# Side-chain swaps in a minibinder against a bacterial universal stress protein

The target is a bacterial nucleotide-binding universal stress protein of the UspA family.

Target sequence: MDPKILIPVDDSPTAQKTVQSVIEQRKRFPRKLTLLYVINQEQLAYRMIPDFQMDMVKDNARKAGRQLLERYGAQLQDVGFTCELIMETGEPRQVITRTANKQDFQLLVIGRHEGGGEIRDVIFGSVANHVLHNVRCPVLLF

Starting binder sequence: DDDDDDDDKQYLYIFVIKDNDELFLLVLRIDKNDEDSEEQKKTLEKVKKMLLQEGDEIHEEIIEIDN

Every structure here is computed, and every outcome reflects a predicted interface rather than a measured affinity.

## Design 1

The binder swaps R29->K, D34->S, L51->F and E61->D leave the ranking about level, so the starting binder remains the parent sequence. On the binder's helix, F51 keeps leucine's contacts with target F29 and L140 and also leans on target R28, suggesting room for a larger hydrophobic group. K29 still reaches target H133, S34 gives up a salt bridge to target R136, and position 61 stays off the interface.

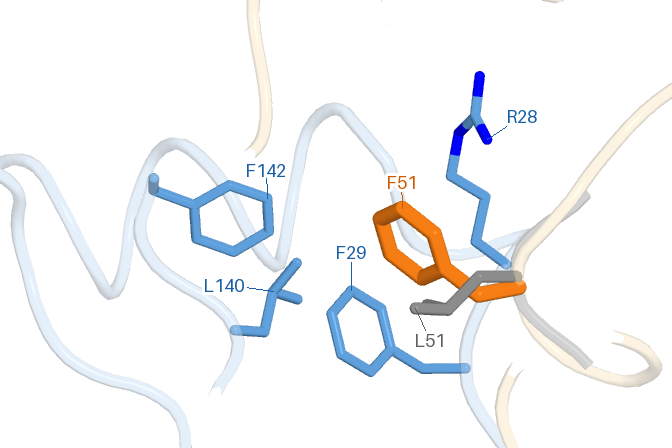
L51->F beside target R28, F29, L140 and F142, with the old side chain gray, the new one orange and target residues blue. Only one of the repeated predictions is pictured each time, with dashes for its possible hydrogen bonds; the text follows the consensus of the predictions, so the two can differ.

## Design 2

With Q40->L and D56->Y, the design ranks far lower than the parent sequence. Leucine cannot make the side-chain hydrogen bond that links helix residue Q40 to the backbone of target R136. In a binder loop, Y56 trades a salt bridge with target R28 for packing against it and a hydrogen bond to target Q25. The binder also shifts, so the lost polar links may help position it.

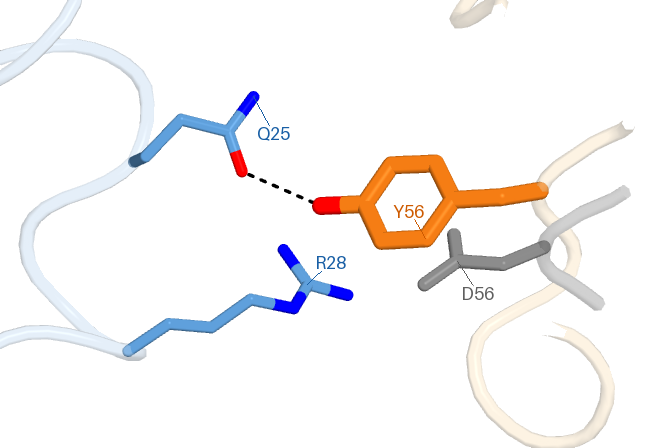
D56->Y with target Q25 and R28.

## Design 3

Pairing I17->V with D56->Y has a strongly negative predicted effect. Binder I17 only grazes target R28 in the parent sequence, whereas D56 pairs with its charge. The new complex is too uncertain for its contacts to be read. Sharing D56->Y with design 2 makes that swap the likelier cause, though neither design isolates it.

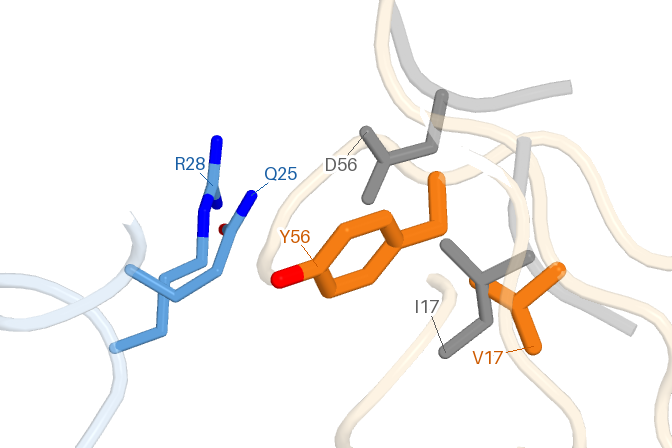
D56->Y and I17->V with target Q25 and R28.

## Design 4

A binder carrying F24->Y, D34->S, V47->F and L51->Y is predicted to bind much worse. On its second strand, Y24 adds hydrogen bonds to target Q25 and R28. On its helix, F47 extends to target Q106 and P138, and Y51 stays against target F29 and L140. These contacts do not explain the drop, although crowding, or a hydroxyl in hydrophobic surroundings, could contribute.

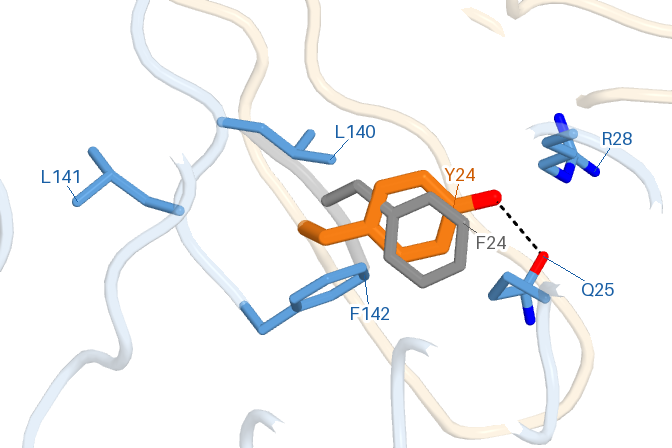
F24->Y among target Q25, R28, L140 and F142.

## Design 5

E22->R and L28->I make little difference to predicted binding. Binder loop residue E22 sits near the like charge of target E24, and arginine turns that pairing into a salt bridge. I28 covers target C137 and P138 just as leucine does. The improved charge match brings no evident benefit, and neither swap is kept.

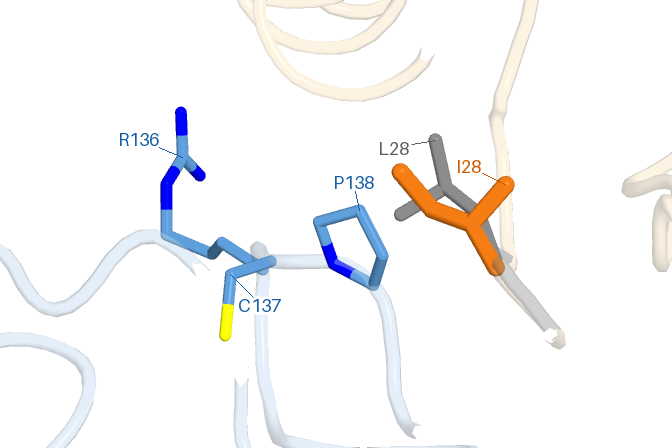
L28->I beside target R136, C137 and P138.

## Design 6

The predicted effect of N20->E, L25->F, T43->E and K46->F is neutral, and the parent sequence stands. F25 preserves the backbone pairing with target L141 while its ring reaches target R112 and V122. Meanwhile E43 loses hold of target Q106 and P138, F46 gives up lysine's hydrogen bonds, and position 20 remains out of contact. Gains on the strand may offset losses on the helix.

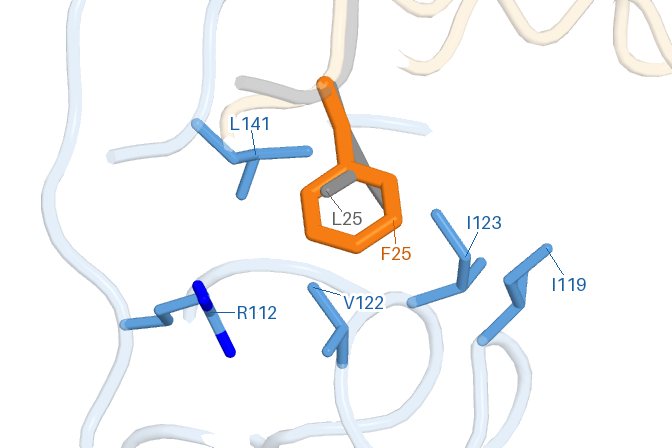
L25->F among target R112, I119, V122 and L141.

## Design 7

Together, L12->V, V16->Y, K46->W and M50->E are predicted to diminish binding sharply. Helix residue M50 lies against target P3, I5 and P30, and glutamate abandons that nonpolar patch, plausibly because a charge suits it poorly. W46 replaces hydrogen bonds with packing against target P3, I5 and L107. On the first strand, Y16 reaches target I119, while V12 loses only glancing contacts.

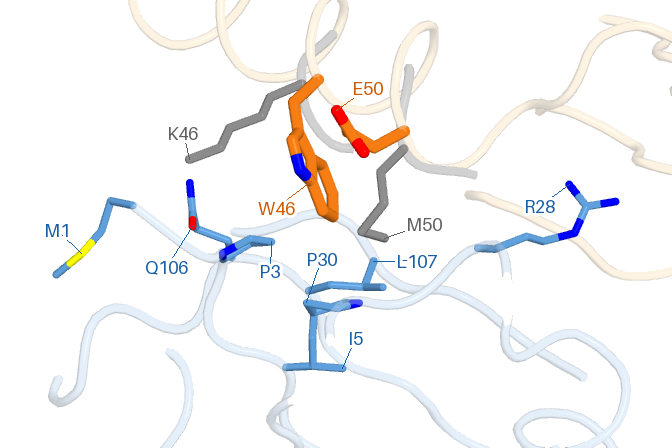
K46->W and M50->E with target P3, I5, P30, Q106 and L107.

## Design 8

With V16->Y and D19->T, the design ranks higher and becomes the parent sequence. Tyrosine rests against target I119, which the shorter valine hardly reaches, and binder L25 gains contact with target I123. Loop residue T19 surrenders a salt bridge to target R28. Better hydrophobic coverage may outweigh that loss, but neither swap is isolated, and Y16 does not rescue design 7.

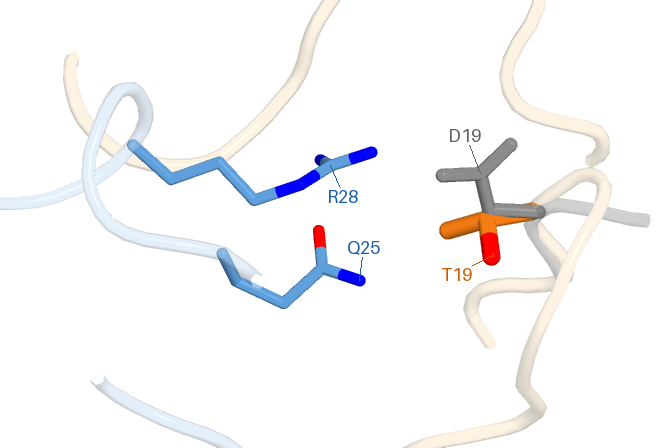
D19->T near target Q25 and R28.

## Design 9

The combination T43->R, K46->F, L52->S and D56->T ranks lower than the new parent sequence. R43 bonds to the backbone of target R136 but brings like charges together, and binder D36 and Q40 lose their polar links to that arginine. T56 replaces the salt bridge to target R28 with a hydrogen bond. These changes seem likelier causes than F46, tolerated in design 6, or the peripheral S52.

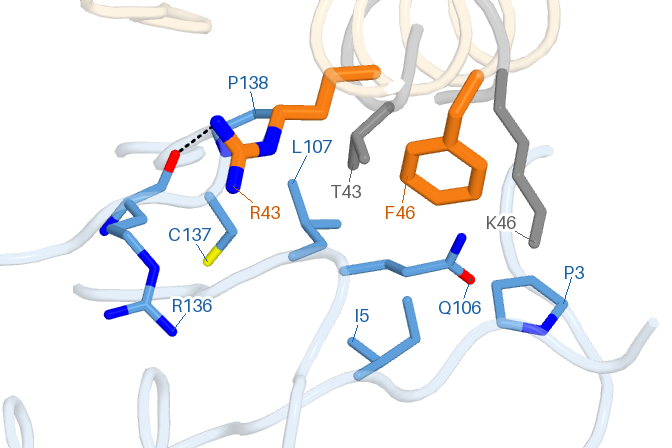
K46->F and T43->R with target P3, I5, L107, R136 and P138.

## Design 10

F24->M, V27->A, R29->I and V47->M are predicted to boost binding, and all enter the parent sequence. M47 keeps valine's contacts with target P3 and L107 and extends to Q106 and P138. I29 lies against target L132 and H133 instead of bonding to their backbone. M24 stays on target R28 and F142, while A27 retains only its backbone bond to target V139. Flexible methionine may fit where the rigid F47 of design 4 is awkward, but the credit belongs to the set.

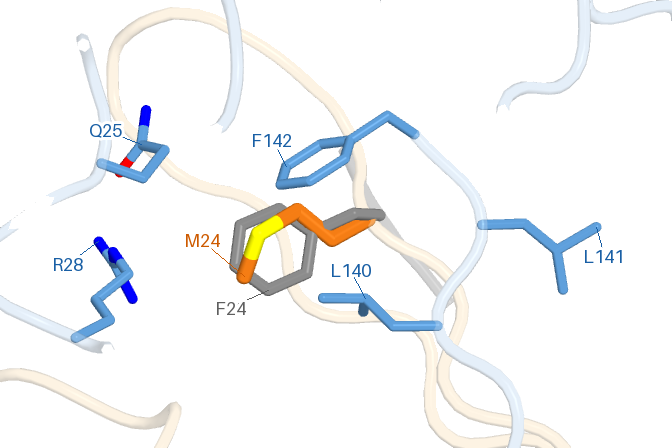
F24->M among target Q25, R28, L140 and F142.

## Design 11

After L26->Y and Q53->R, the binder is predicted to bind far worse. Strand residue Y26 meets target L140 as leucine does, and loop residue R53 adds contact with target K27 while staying beside target R28. Elsewhere, binder D34 loses its salt bridge to target R136. The tyrosine may be too bulky, or the arginine unwelcome beside positive target residues.

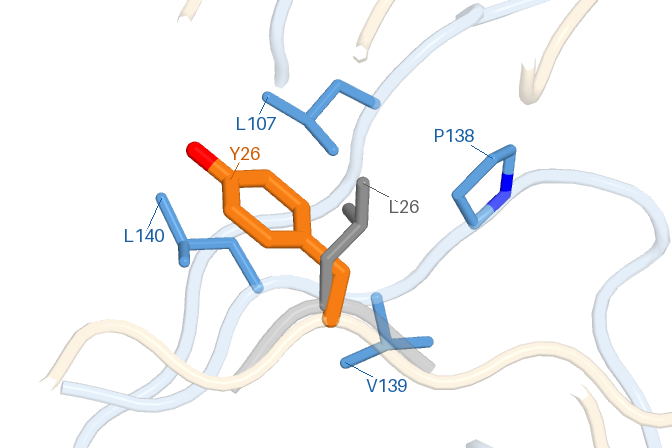
L26->Y near target L107, P138, V139 and L140.

## Design 12

The ranking holds steady with L25->R and I29->M, so neither is carried forward. R25 loses contact with target I123 and approaches the like charge of target R112, yet keeps its backbone bond to target L141. That bond needs no particular side chain, which may explain the tolerance. M29 covers target L132 and H133 much as isoleucine does.

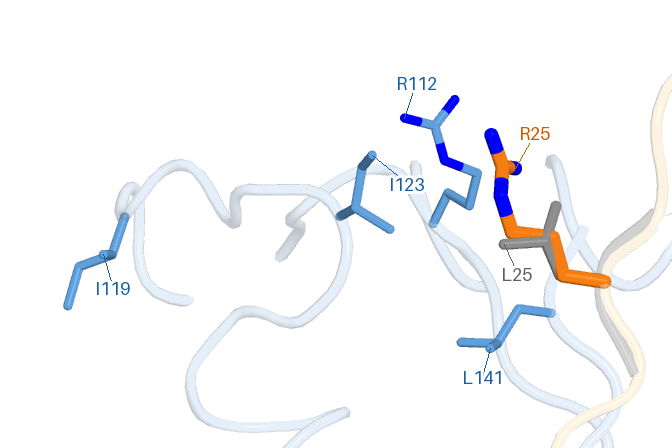
L25->R beside target R112, I119, I123 and L141.

## Design 13

Y16->F, E22->D, A27->M and L28->F leave predicted binding essentially unchanged, and the parent sequence stays. M27 reaches target L132 and L141, and F28 adds target R136. However, the shorter D22 loses a hydrogen bond to target S21 and binder L25 loses its packing, so the changes may cancel. In this background, neither ring at binder position 16 has a steady target contact.

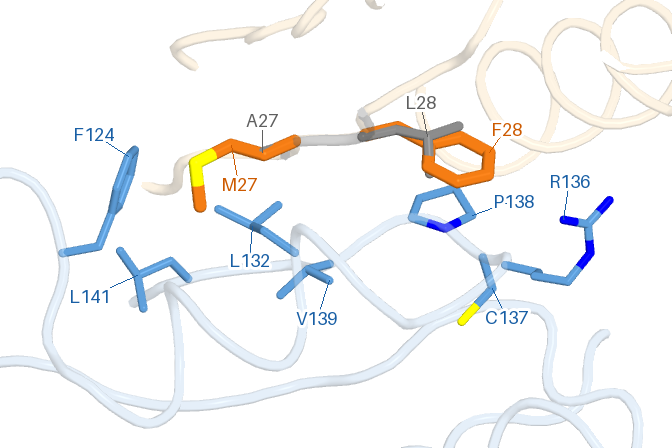
A27->M and L28->F with target L132, R136, C137, P138 and L141.

## Design 14

For Y16->V and Q40->F, the predicted effect is negative. F40 lies against target R136 but cannot reproduce glutamine's hydrogen bond to its backbone, and binder D34 loses its salt bridge there too. V16 actually gains contact with target I119, so the disturbed polar network is the more plausible explanation.

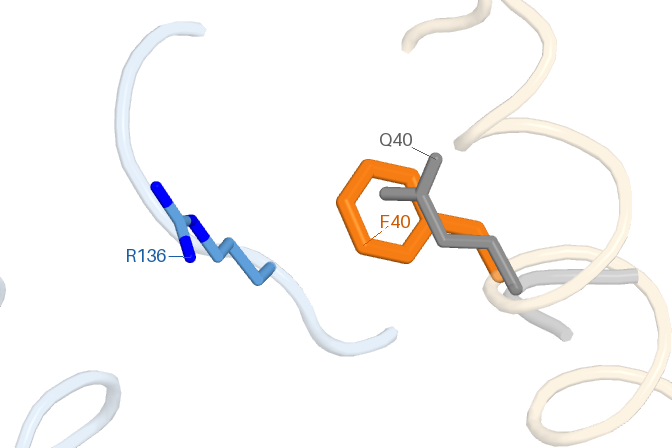
Q40->F next to target R136.

## Design 15

The design with L12->N, E22->T, A27->Y and I29->Y ranks much lower. On the first strand, polar N12 loses leucine's contact with target F124. Y27 reaches target L132, but Y29 leaves it and keeps only target H133, while T22 switches its hydrogen bond from target S21 to Q25. Lost hydrophobic contact and crowding between the neighbouring tyrosines could both contribute.

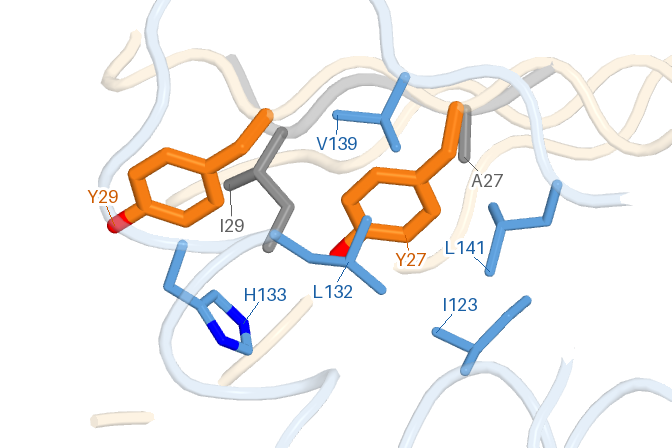
A27->Y and I29->Y with target L132, H133, V139 and L141.

## Design 16

T43->L, M47->H, L51->D and D56->S are predicted to diminish binding greatly. No reliable placement of the binder emerges, so only the old contacts offer clues. M47 and L51 cover largely hydrophobic target surface, including L107, F29 and L140, where a polar histidine and a charged aspartate are probably costly. Serine also lacks the charge that D56 offers target R28.

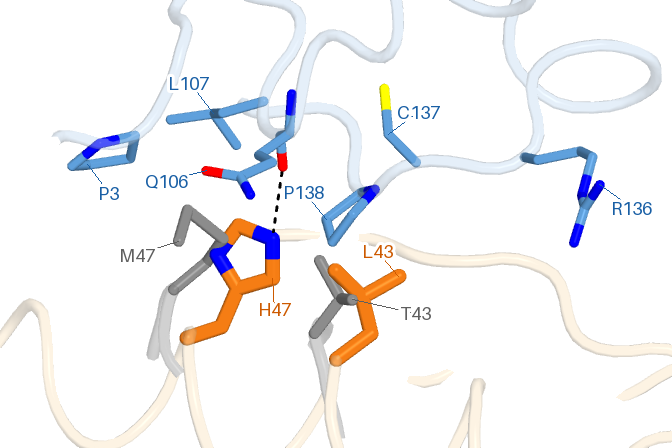
M47->H and T43->L with target P3, Q106, L107 and P138.

## Design 17

With M50->L and I63->V, the design ranks alongside the parent sequence and does not replace it. L50 only brushes target P3 and P30, where methionine sits more closely, and position 63 on the third strand stays away from the target. Set beside the glutamate of design 7, this hints that staying nonpolar at position 50 matters more than a snug fit.

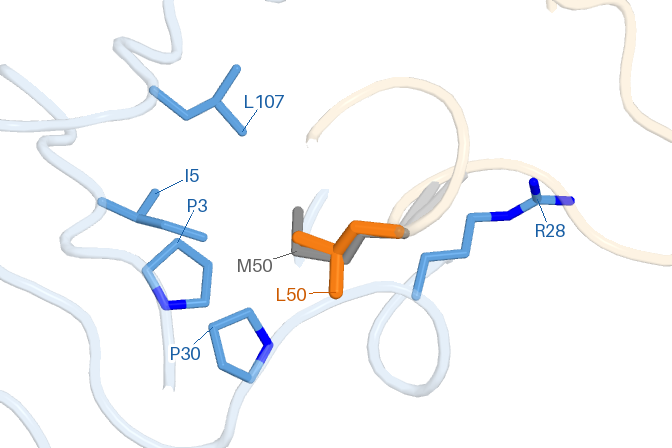
M50->L near target P3, I5, R28 and P30.

## Design 18

The predicted effect of L12->I, Q40->E, L44->R and Q53->M is strongly negative. Helix residue L44 rests on target P138, which arginine scarcely contacts. E40 forms a salt bridge with target R136 but loses the bond to its backbone. I12 moves from target F124 to L132, and M53 stays against target R28. The new charges on the helix are plausible causes, especially as nearby strand contacts also disappear.

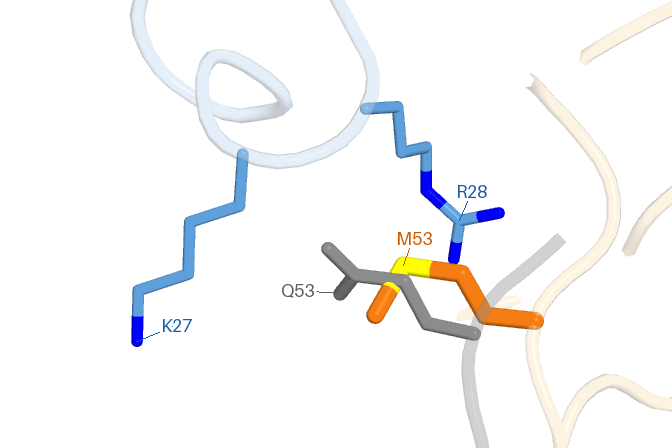
Q53->M beside target K27 and R28.

## Design 19

A binder with M24->Y, Q40->F, M47->V and D56->V is predicted to bind much worse. F40 loses the hydrogen bond to target R136, and V56 the salt bridge to target R28. V47 reaches only target L107, while Y24 exchanges target R28 for Q25. With losses spread so widely, no single swap can be blamed.

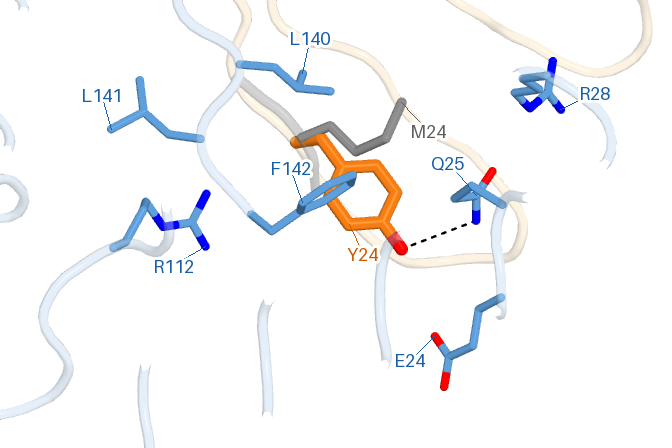
M24->Y among target Q25, R28, L140 and F142.

## What the predictions favor

The best design overall is design 10, which carries V16->Y and D19->T from design 8 together with F24->M, V27->A, R29->I and V47->M.

Final binder sequence: DDDDDDDDKQYLYIFYIKTNDELMLLALIIDKNDEDSEEQKKTLEKMKKMLLQEGDEIHEEIIEIDN

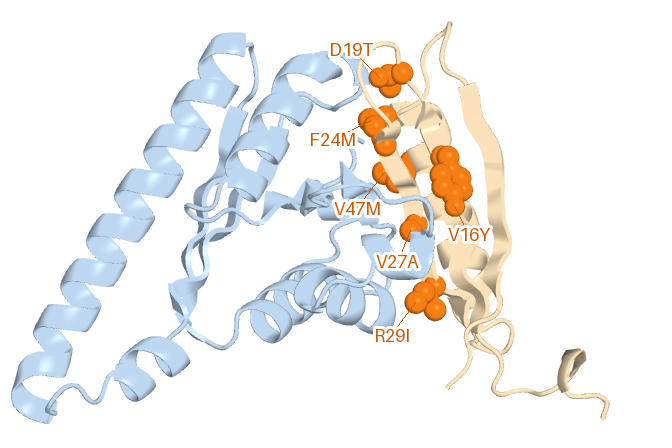
The final complex, with the target pale blue, the binder pale orange and side chains that differ from the start as orange spheres.

The predictions favor a binder whose second strand pairs with the target's last strand, through backbone bonds from binder positions 25 and 27 to target L141 and V139. Side chains there have some latitude: leucine, phenylalanine or arginine at 25, and valine, alanine or methionine at 27. Nearby, methionine at 24 suits target F142, and isoleucine or methionine at 29 suits target L132 and H133.

On the binder's helix, the favored face is hydrophobic, with L44 against target P138, M47 spanning target P3, L107 and P138, a nonpolar residue at 50, and leucine or phenylalanine at 51 against target F29 and L140. Polar links flank this face: binder Q40 bonds to the backbone of target R136, and binder D56 pairs with target R28. Every design that replaces either ranks lower, whereas the salt bridges from binder D19 and D34 appear dispensable.

The predictions argue against charges at binder positions 44, 50 and 51, and against tyrosine at 24, 26, 27, 29 or 51. Because these swaps always come in groups, each warning is an inference. The broader pattern favors keeping the strand paired, the helix face nonpolar, and binder Q40 and D56 in place.